# Swapping side chains on a minibinder for a phage terminase subunit

The target is the putative phage terminase small subunit P27 from Hyphomicrobiales, possibly just one domain of it.

Target sequence: MKHTAGRKATPQPIADAIRTVPQPPKHFPPAAKAEWKRVMPVLVERRVISVADLHAVERFCEAAADIVDARAAIAQYGAYVENRLGELKRNPAFATLREATGESRRWAAELGLSPSSRSRAGVHEDQDADDDSPLSM

Starting minibinder: MDEERARRLEKERRNLEAYLRMYREKKEKHPGDEEYNANADEALRLTREFLAEVLAEEAELAQ

Structure prediction before any mutation:
């Protein structure tokens, strides 16, 4: 009876874990590099990732950058934008924000990381919902 | 580094506050337009949520 619902098992050290923090990919935007520098020392110290797992950390960091970009777009253009017909339409950056926050949460869980900074995004409102709410018509 | 983040947050806060005013004004200009005003209400709700996040981040940065 060790199935504790809702809690993920802490990743265990692995034999081929990397022992030094590698440099972030050179193409990373600043927000992705910042996230890499924040999380990689923890993962290396815990010995829970190998070279084969670096793609997961890259995806996590890229999601962080996508969140920053989506937030900037929402702040620049507004949550809803009026089209030529005079209709208010939801900014498509909200879909990007929701997807990136979901990816961040998914990869954080895979890596055993804290989701503290991600909990402020609106991703936990509705999952898999369309832009107009999940109308069950 | 912290200064650059602080400037970004301040810009986001100012923009979001301006959008709150704008969506309220758009509602006032569309009395009785239920579909338009439902979208404006959702815009206000999302804008307030986002602003609350920005304000929380500013408070953390100040500490």
């Amino acid at each position: 009876m060790k199935h504790t619902a809702g809690r993920k098992a802490t990743p265990q050290p692995i034999a081929d874990a990397i022992r030094t923090v590698p440099q972030p990919p050179k193409h990373f935007p600043p927000a992705a590099k910042a996230e890499w520098k924040r999380v990689m020392p923890v993962l290396v110290e815990r010995r829970v990732i190998s070279v084969a797992d670096l793609h997961a950390v890259e995806r996590f960091c890229e999601a962080a950058a996508d969140i920053v970009d989506a937030r900037a777009a929402i702040a620049q253009y507004g949550a809803y934008v009026e089209n030529r017909l005079g209709e208010l339409k939801r900014n498509p950056a909200f879909a990007t924000l929701r997807e990136a926050t979901g990816e961040s949460r998914r990869w954080a869980a895979e890596l055993g990381l804290s989701p503290s900074s991600r909990s402020r995004a609106g991703v936990h409102e509705d999952q898999d919902a369309d832009d107009d709410s999940p109308l069950s018509m | 580094m912290d200064e650059e983040r602080a400037r970004r947050l301040e810009k986001e806060r100012r923009n979001l506050e301006a959008y709150l005013r704008m969506y309220r004004e758009k509602k006032e200009k569309h009395p009785g337009d239920e579909e338009y005003n439902a979208n404006a209400d959702e815009a206000l709700r999302l804008t307030r949520e986002f602003l609350a996040e920005v304000l929380a981040e500013e408070a953390e940065l100040a500490q």

All structures and binding outcomes here are computer predictions, not measurements.

## Where the binder's two helices meet the target

Are N to K at position 15 and A to N at position 43 likely to harm binding? Yes, severely, and the model finds no convincing pose. On the binder's first helix, N15 hydrogen-bonds to the backbone of target A75. On the second, A43 sits against target Y80. Lysine may lose that bond, or asparagine may crowd the ring.

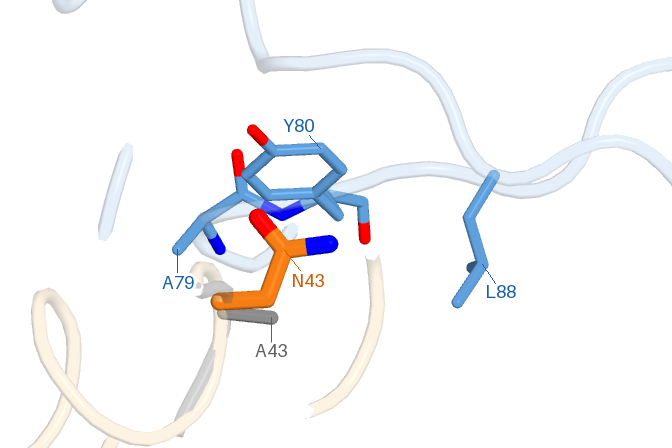
A to N at 43, overlaid on the earlier pose near target A79, Y80 and L88, with the old side chain gray, the new one orange and target residues blue. Each close-up shows one of several predicted models, with close polar atoms joined by dashes; the description keeps to bonds found in a majority of the models.

Suppose we swap L to E at position 9 and A to Y at position 40. Would the binder be poorer? Much poorer, the model predicts, with no reliable placement. Binder L9 only grazes target R71, and A40 only grazes target L88, so there is little contact to lose. Tyrosine may simply be too big.

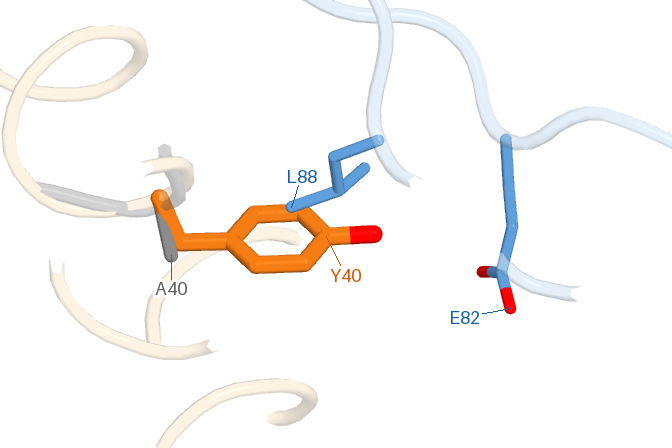
A to Y at 40, overlaid on the earlier pose near target E82 and L88.

Does A to F at position 40, alone, improve the fit? No, predicted binding worsens sharply and the pose becomes uncertain. This swap shows that a ring here is enough to cause trouble, even without tyrosine's hydroxyl. There is probably too little room beside target L88.

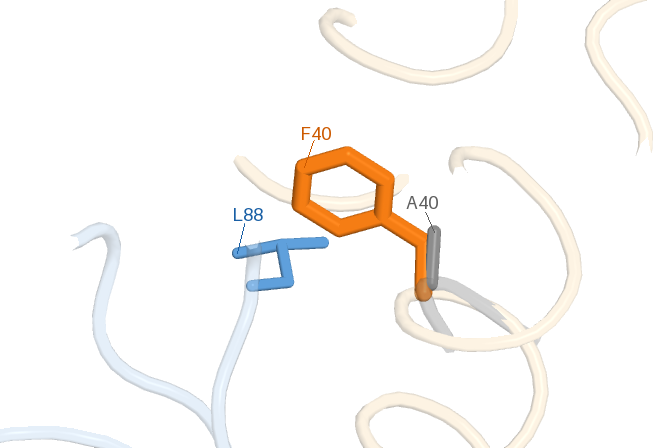
A to F at 40, overlaid on the earlier pose near target L88.

How do L to Y at 16, Y to F at 19 and A to Y at 40 look together? Very poor in the model, which cannot settle on a complex. Binder L16 rests on target A75, while Y19 hydrogen-bonds to the backbone of target Q76 and Y77, which phenylalanine's side chain cannot do. Still, the ring at 40 could explain everything.

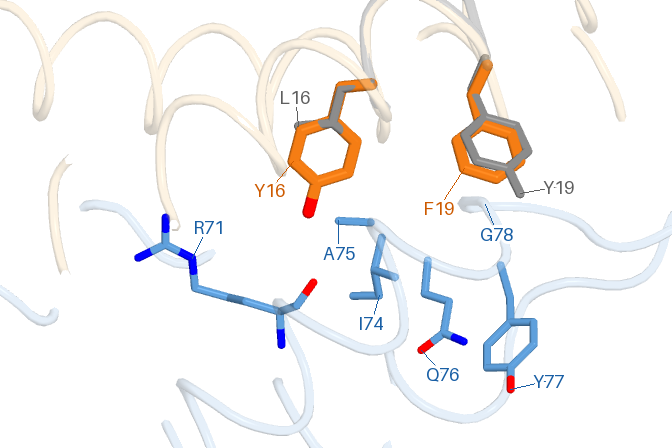
Y to F at 19 and L to Y at 16, overlaid on the earlier pose near target R71 and I74 through G78.

Would A to L at 43, L to K at 46 and E to N at 49 be harmful? Very likely: predicted binding falls steeply, leaving no dependable pose. Removing binder E49's like-charge pairing with target E125 might seem useful. But lysine puts a charge where L46 meets the nonpolar target A79 and F94, and leucine adds bulk against target Y80.

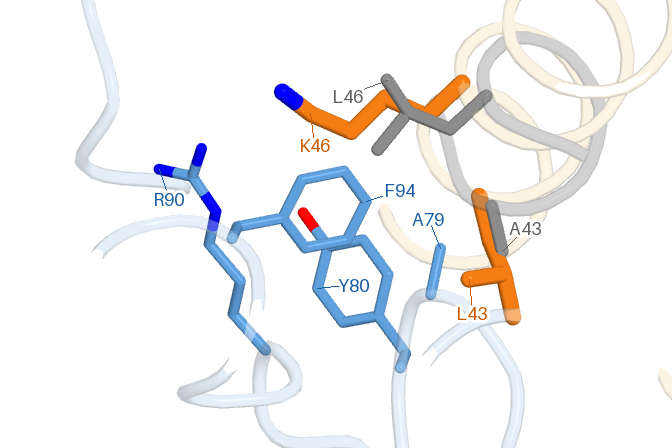
L to K at 46 and A to L at 43, with target A79, Y80, R90 and F94.

With N to T at 15 and E to F at 42, would we have a poorer binder? Yes, a far poorer one is predicted, again without a clear pose. Threonine may not reach the target A75 backbone as asparagine does. Phenylalanine could in principle stack on target Y80, where binder E42 lies, but no benefit shows in this pair.

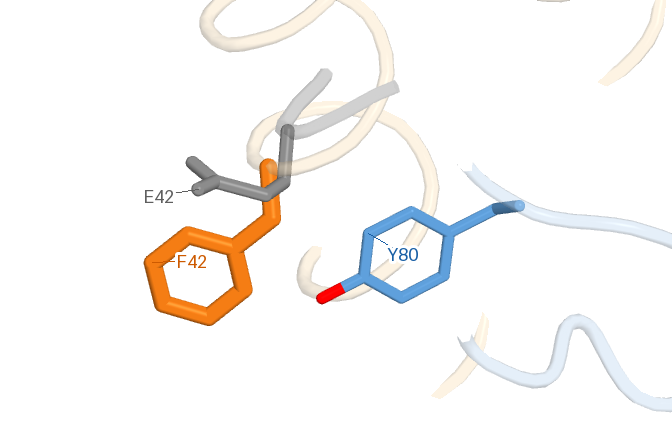
E to F at 42, beside target Y80.

Do L to F at 16, N to D at 39 and E to L at 53 make a better match? Yes, predicted binding improves, and this becomes the parent sequence. Binder F16 touches target I74 as well as A75, plausibly covering more nonpolar surface. D39 stays against target Y80 and L88 but loses asparagine's hydrogen bond to the L88 backbone. L53 makes no lasting contact, where glutamate skimmed target R120 and G122. Binder Y19 also gains a bond to the target G78 backbone. No single swap can claim the gain.

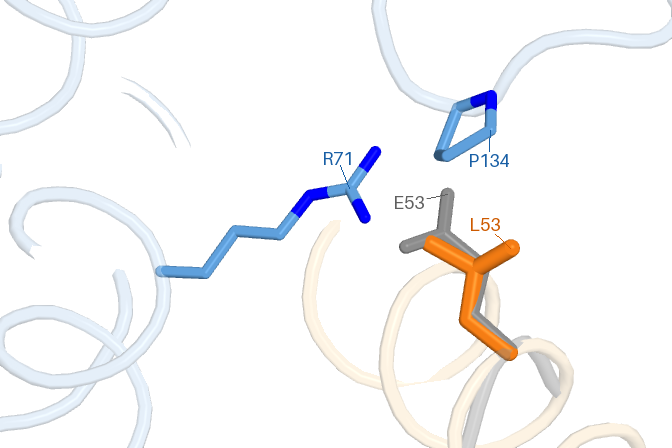
E to L at 53, with the old binder overlaid on the new pose near target R71 and P134.

## Along the target's helix, strands and tail

What is the outlook for E to L at 12 with E to W at 49? Poor, with a large predicted loss. Binder E12 lies against target A75, which leucine hardly reaches. W49 touches P134 in the target's tail, just as glutamate does. These small contact changes don't explain so large a drop.

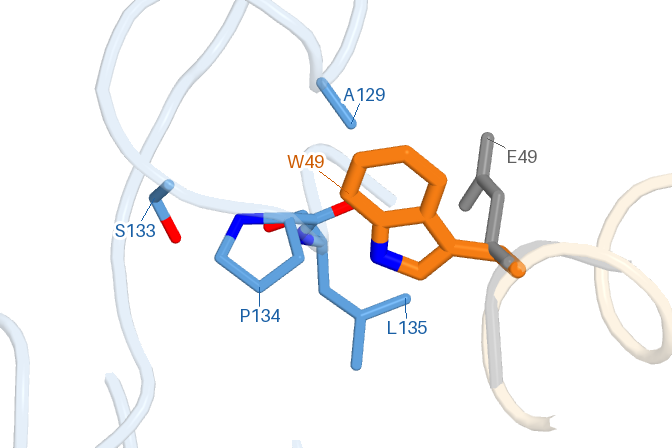
E to W at 49, with target A129, S133, P134 and L135.

Are F to L at 16, Y to F at 23 and T to I at 47 likely to hurt? Yes, badly, and no credible pose emerges. Leucine undoes the swap that reached target I74, and isoleucine enlarges a residue that just brushes target A79. Binder Y23 also loses the hydroxyl that can bond to the backbone of target A79 and Y80, possibly an important anchor.

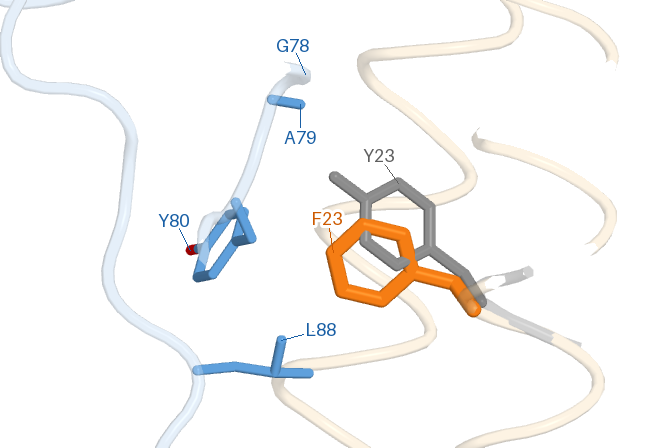
Y to F at 23, overlaid on the earlier pose near target G78, A79, Y80 and L88.

Suppose L becomes M at position 53. Is the binder any poorer? No, it is predicted to be about as good. Neither side chain holds a consistent target contact, which probably explains the indifference. The parent sequence keeps leucine.

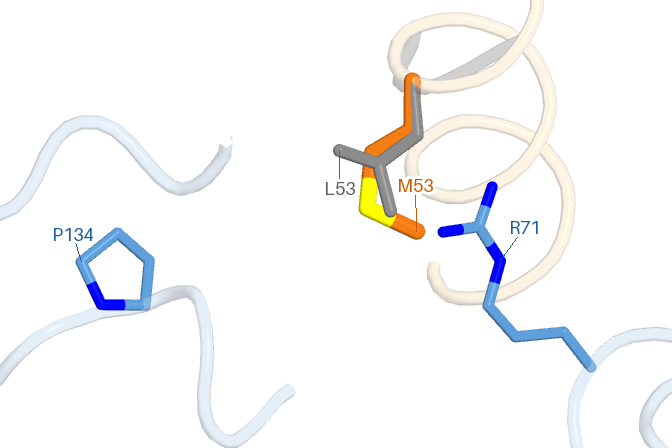
L to M at 53, near target R71 and P134.

Do K to R at 26 and E to P at 49 improve complementarity? No, modelled binding gets much worse. Arginine preserves binder K26's salt bridge to target E82, but proline gives up the contact with target P134. The pose shifts, and binder L46 leaves target A79. Proline in mid-helix is the likelier culprit, since it interrupts backbone hydrogen bonding.

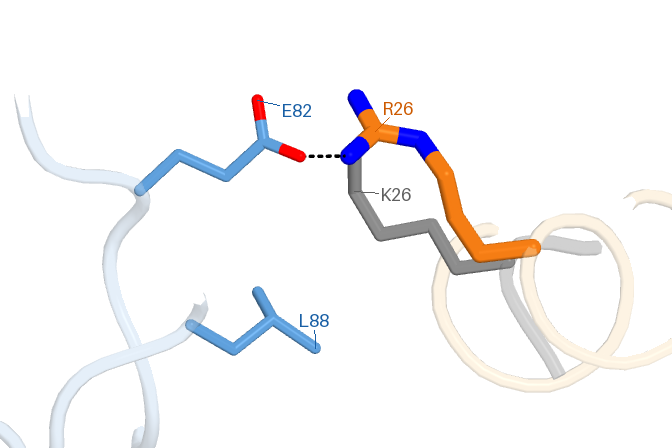
K to R at 26, with target E82 and L88.

How does Y to F at 19 with A to R at 43 look? Predicted binding deteriorates greatly, with no trustworthy pose. Phenylalanine cannot keep binder Y19's bonds to the backbone of target Q76 through G78, and arginine may not fit against target Y80. All three larger residues tried at 43 have fared badly, though never alone.

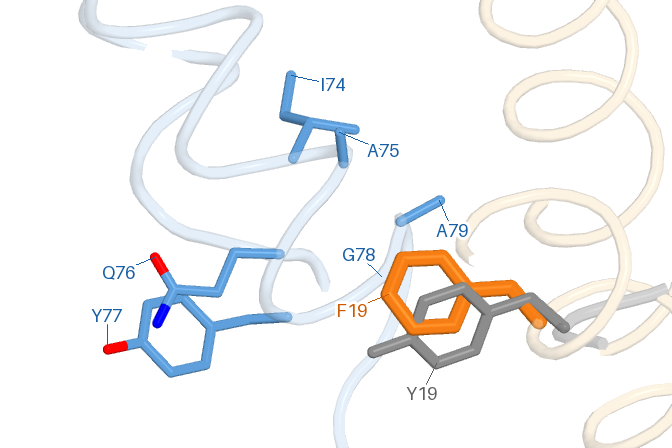
Y to F at 19, overlaid on the earlier pose near target I74 through A79.

Should we expect harm from E to D at 12 and Y to E at 23? Yes, a great deal, and the model cannot place the binder reliably. Aspartate has less reach toward target A75. Glutamate at 23 removes both the ring that lies on target Y80 and the hydroxyl that can donate to the nearby backbone.

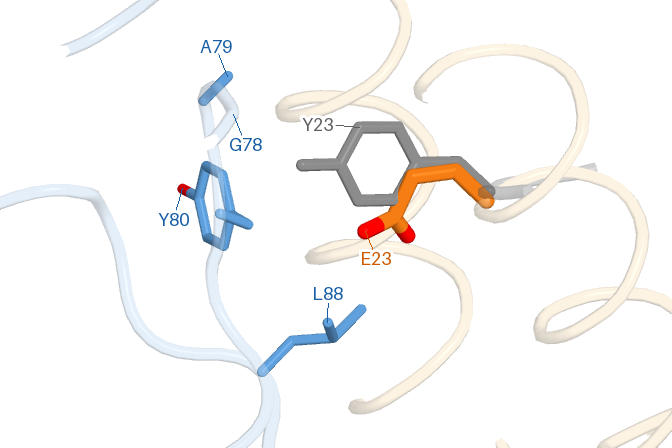
Y to E at 23, overlaid on the earlier pose near target G78, A79, Y80 and L88.

## The nonpolar patches and their edges

Would A to L at 40 with F to A at 50 make a poorer binder? Yes, far poorer by prediction. L40 does settle against target L88, but alanine cannot fill the space F50 occupies among target I74, F94, L97 and L135. The pose moves: binder F16 and V54 meet target R71, and Y23 slides from target Y80 to A79, which L46 loses. The missing ring seems a likely cause.

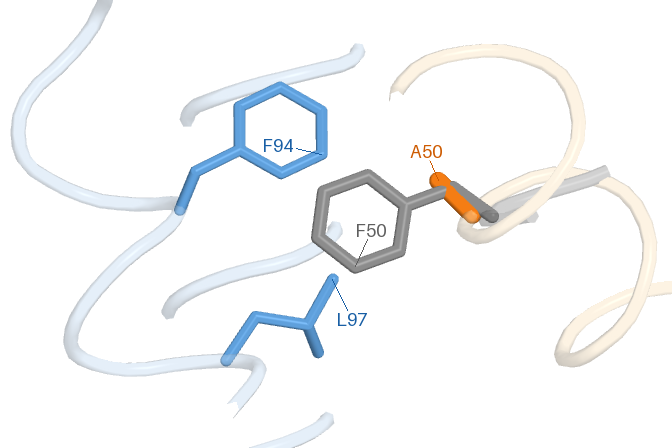
F to A at 50, with the old binder overlaid on the new pose near target F94 and L97.

Does E to W at position 12 improve the fit? Yes, predicted binding improves, and the parent sequence takes on this swap. Glutamate touches only target A75, while tryptophan spreads over V68, R71, A72 and A75 on the target's helix. The small alanines probably leave a shelf that suits a broad, flat ring. Binder L53 now reaches target R71 too.

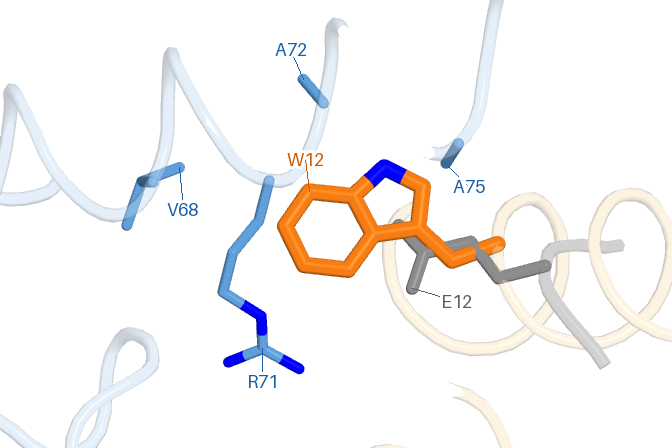
E to W at 12, with target V68, R71, A72 and A75.

How do Y to N at 19 and D to I at 39 look? Promising: predicted binding improves, and both enter the parent sequence. Binder N19 trades tyrosine's contacts with target Q76 through G78 for a hydrogen bond to the A75 backbone, which binder N15 relinquishes. I39 keeps the contacts with target Y80 and L88, and its uncharged side chain plausibly suits them better. In the target's tail, D132 now meets binder L46, while S133 and L135 meet binder E49. The swaps' separate shares are unknown.

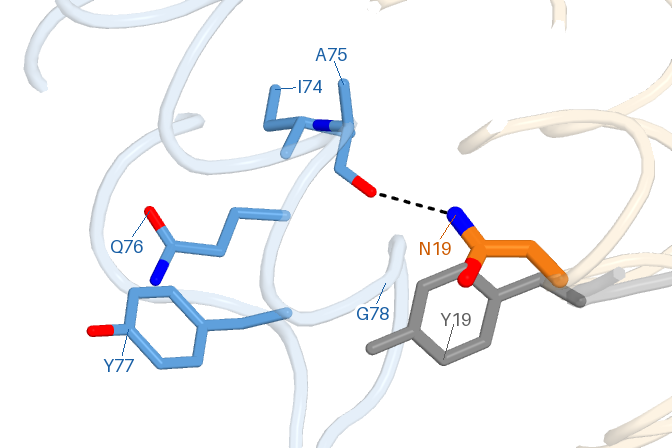
Y to N at 19, with target I74 through G78.

Are F to S at 50 and E to A at 57 likely to be harmful? Yes, predicted binding weakens. Serine abandons the contacts with target I74, F94, L97 and P134, while alanine loses a salt bridge to target R71. Binder L46 and E49 also shed tail contacts. Either lost packing or lost charge pairing could be responsible.

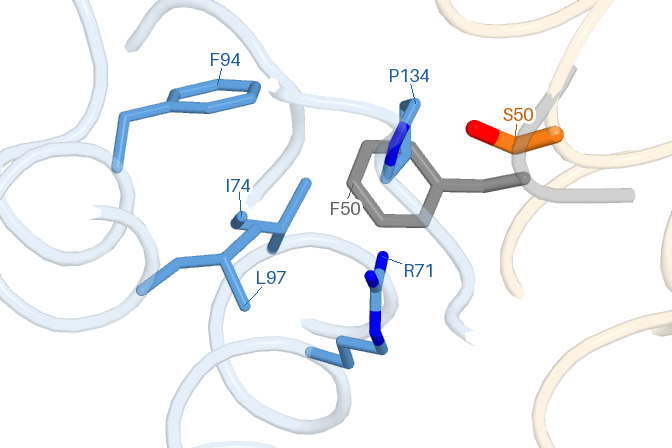
F to S at 50, with target R71, I74, F94, L97 and P134.

Suppose E becomes K at 49 and E becomes I at 60. Would the binder suffer? No, predicted binding stays about level, and the parent sequence is retained. Lysine drops the hydrogen bond to target S133 and contacts with P134 and L135, and binder L46 leaves target D132. Isoleucine forfeits a salt bridge to target R120. These peripheral contacts appear dispensable.

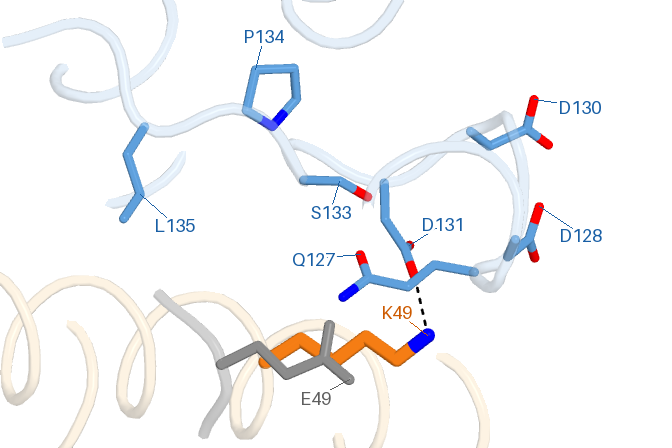
E to K at 49, near target Q127, D128, D130, D131 and S133 through L135.

## What this target wants

The best design carries W12, F16, N19, I39 and L53. Its interface is confidently modelled, and it is predicted to bind far better than the starting minibinder.

Final sequence: MDEERARRLEKWRRNFEANLRMYREKKEKHPGDEEYNAIADEALRLTREFLALVLAEEAELAQ

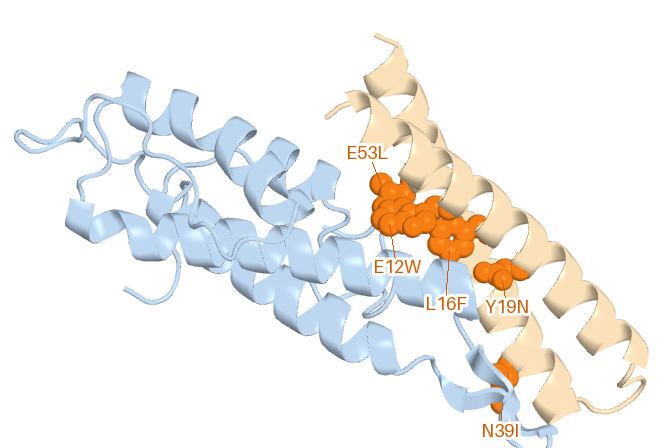
The final complex, with the target pale blue, the binder pale orange and side chains that differ from the start as orange spheres.

Against the target's helix from V68 to A75, the predictions favor aromatic rings: tryptophan at binder position 12, supported by a lone swap, and probably phenylalanine at 16. The target's exposed backbone from A75 to Y80 appears to want hydrogen-bonding partners, supplied by binder N19 and Y23.

On the binder's second helix, they favor nonpolar side chains: I39 against target Y80 and L88, L46 against target A79 and F94, and the large F50 among target I74, F94 and L97. Binder K26 and E57 add salt bridges to target E82 and R71, though neither is tested alone. Position 53 accepts leucine or methionine, and the contacts from 49 and 60 seem optional.

The clearest thing to avoid is a ring at 40. Steps that combine swaps also argue, less firmly, against enlarging A43, putting a charge at 46, shrinking F50, replacing Y23 or placing proline inside the helix.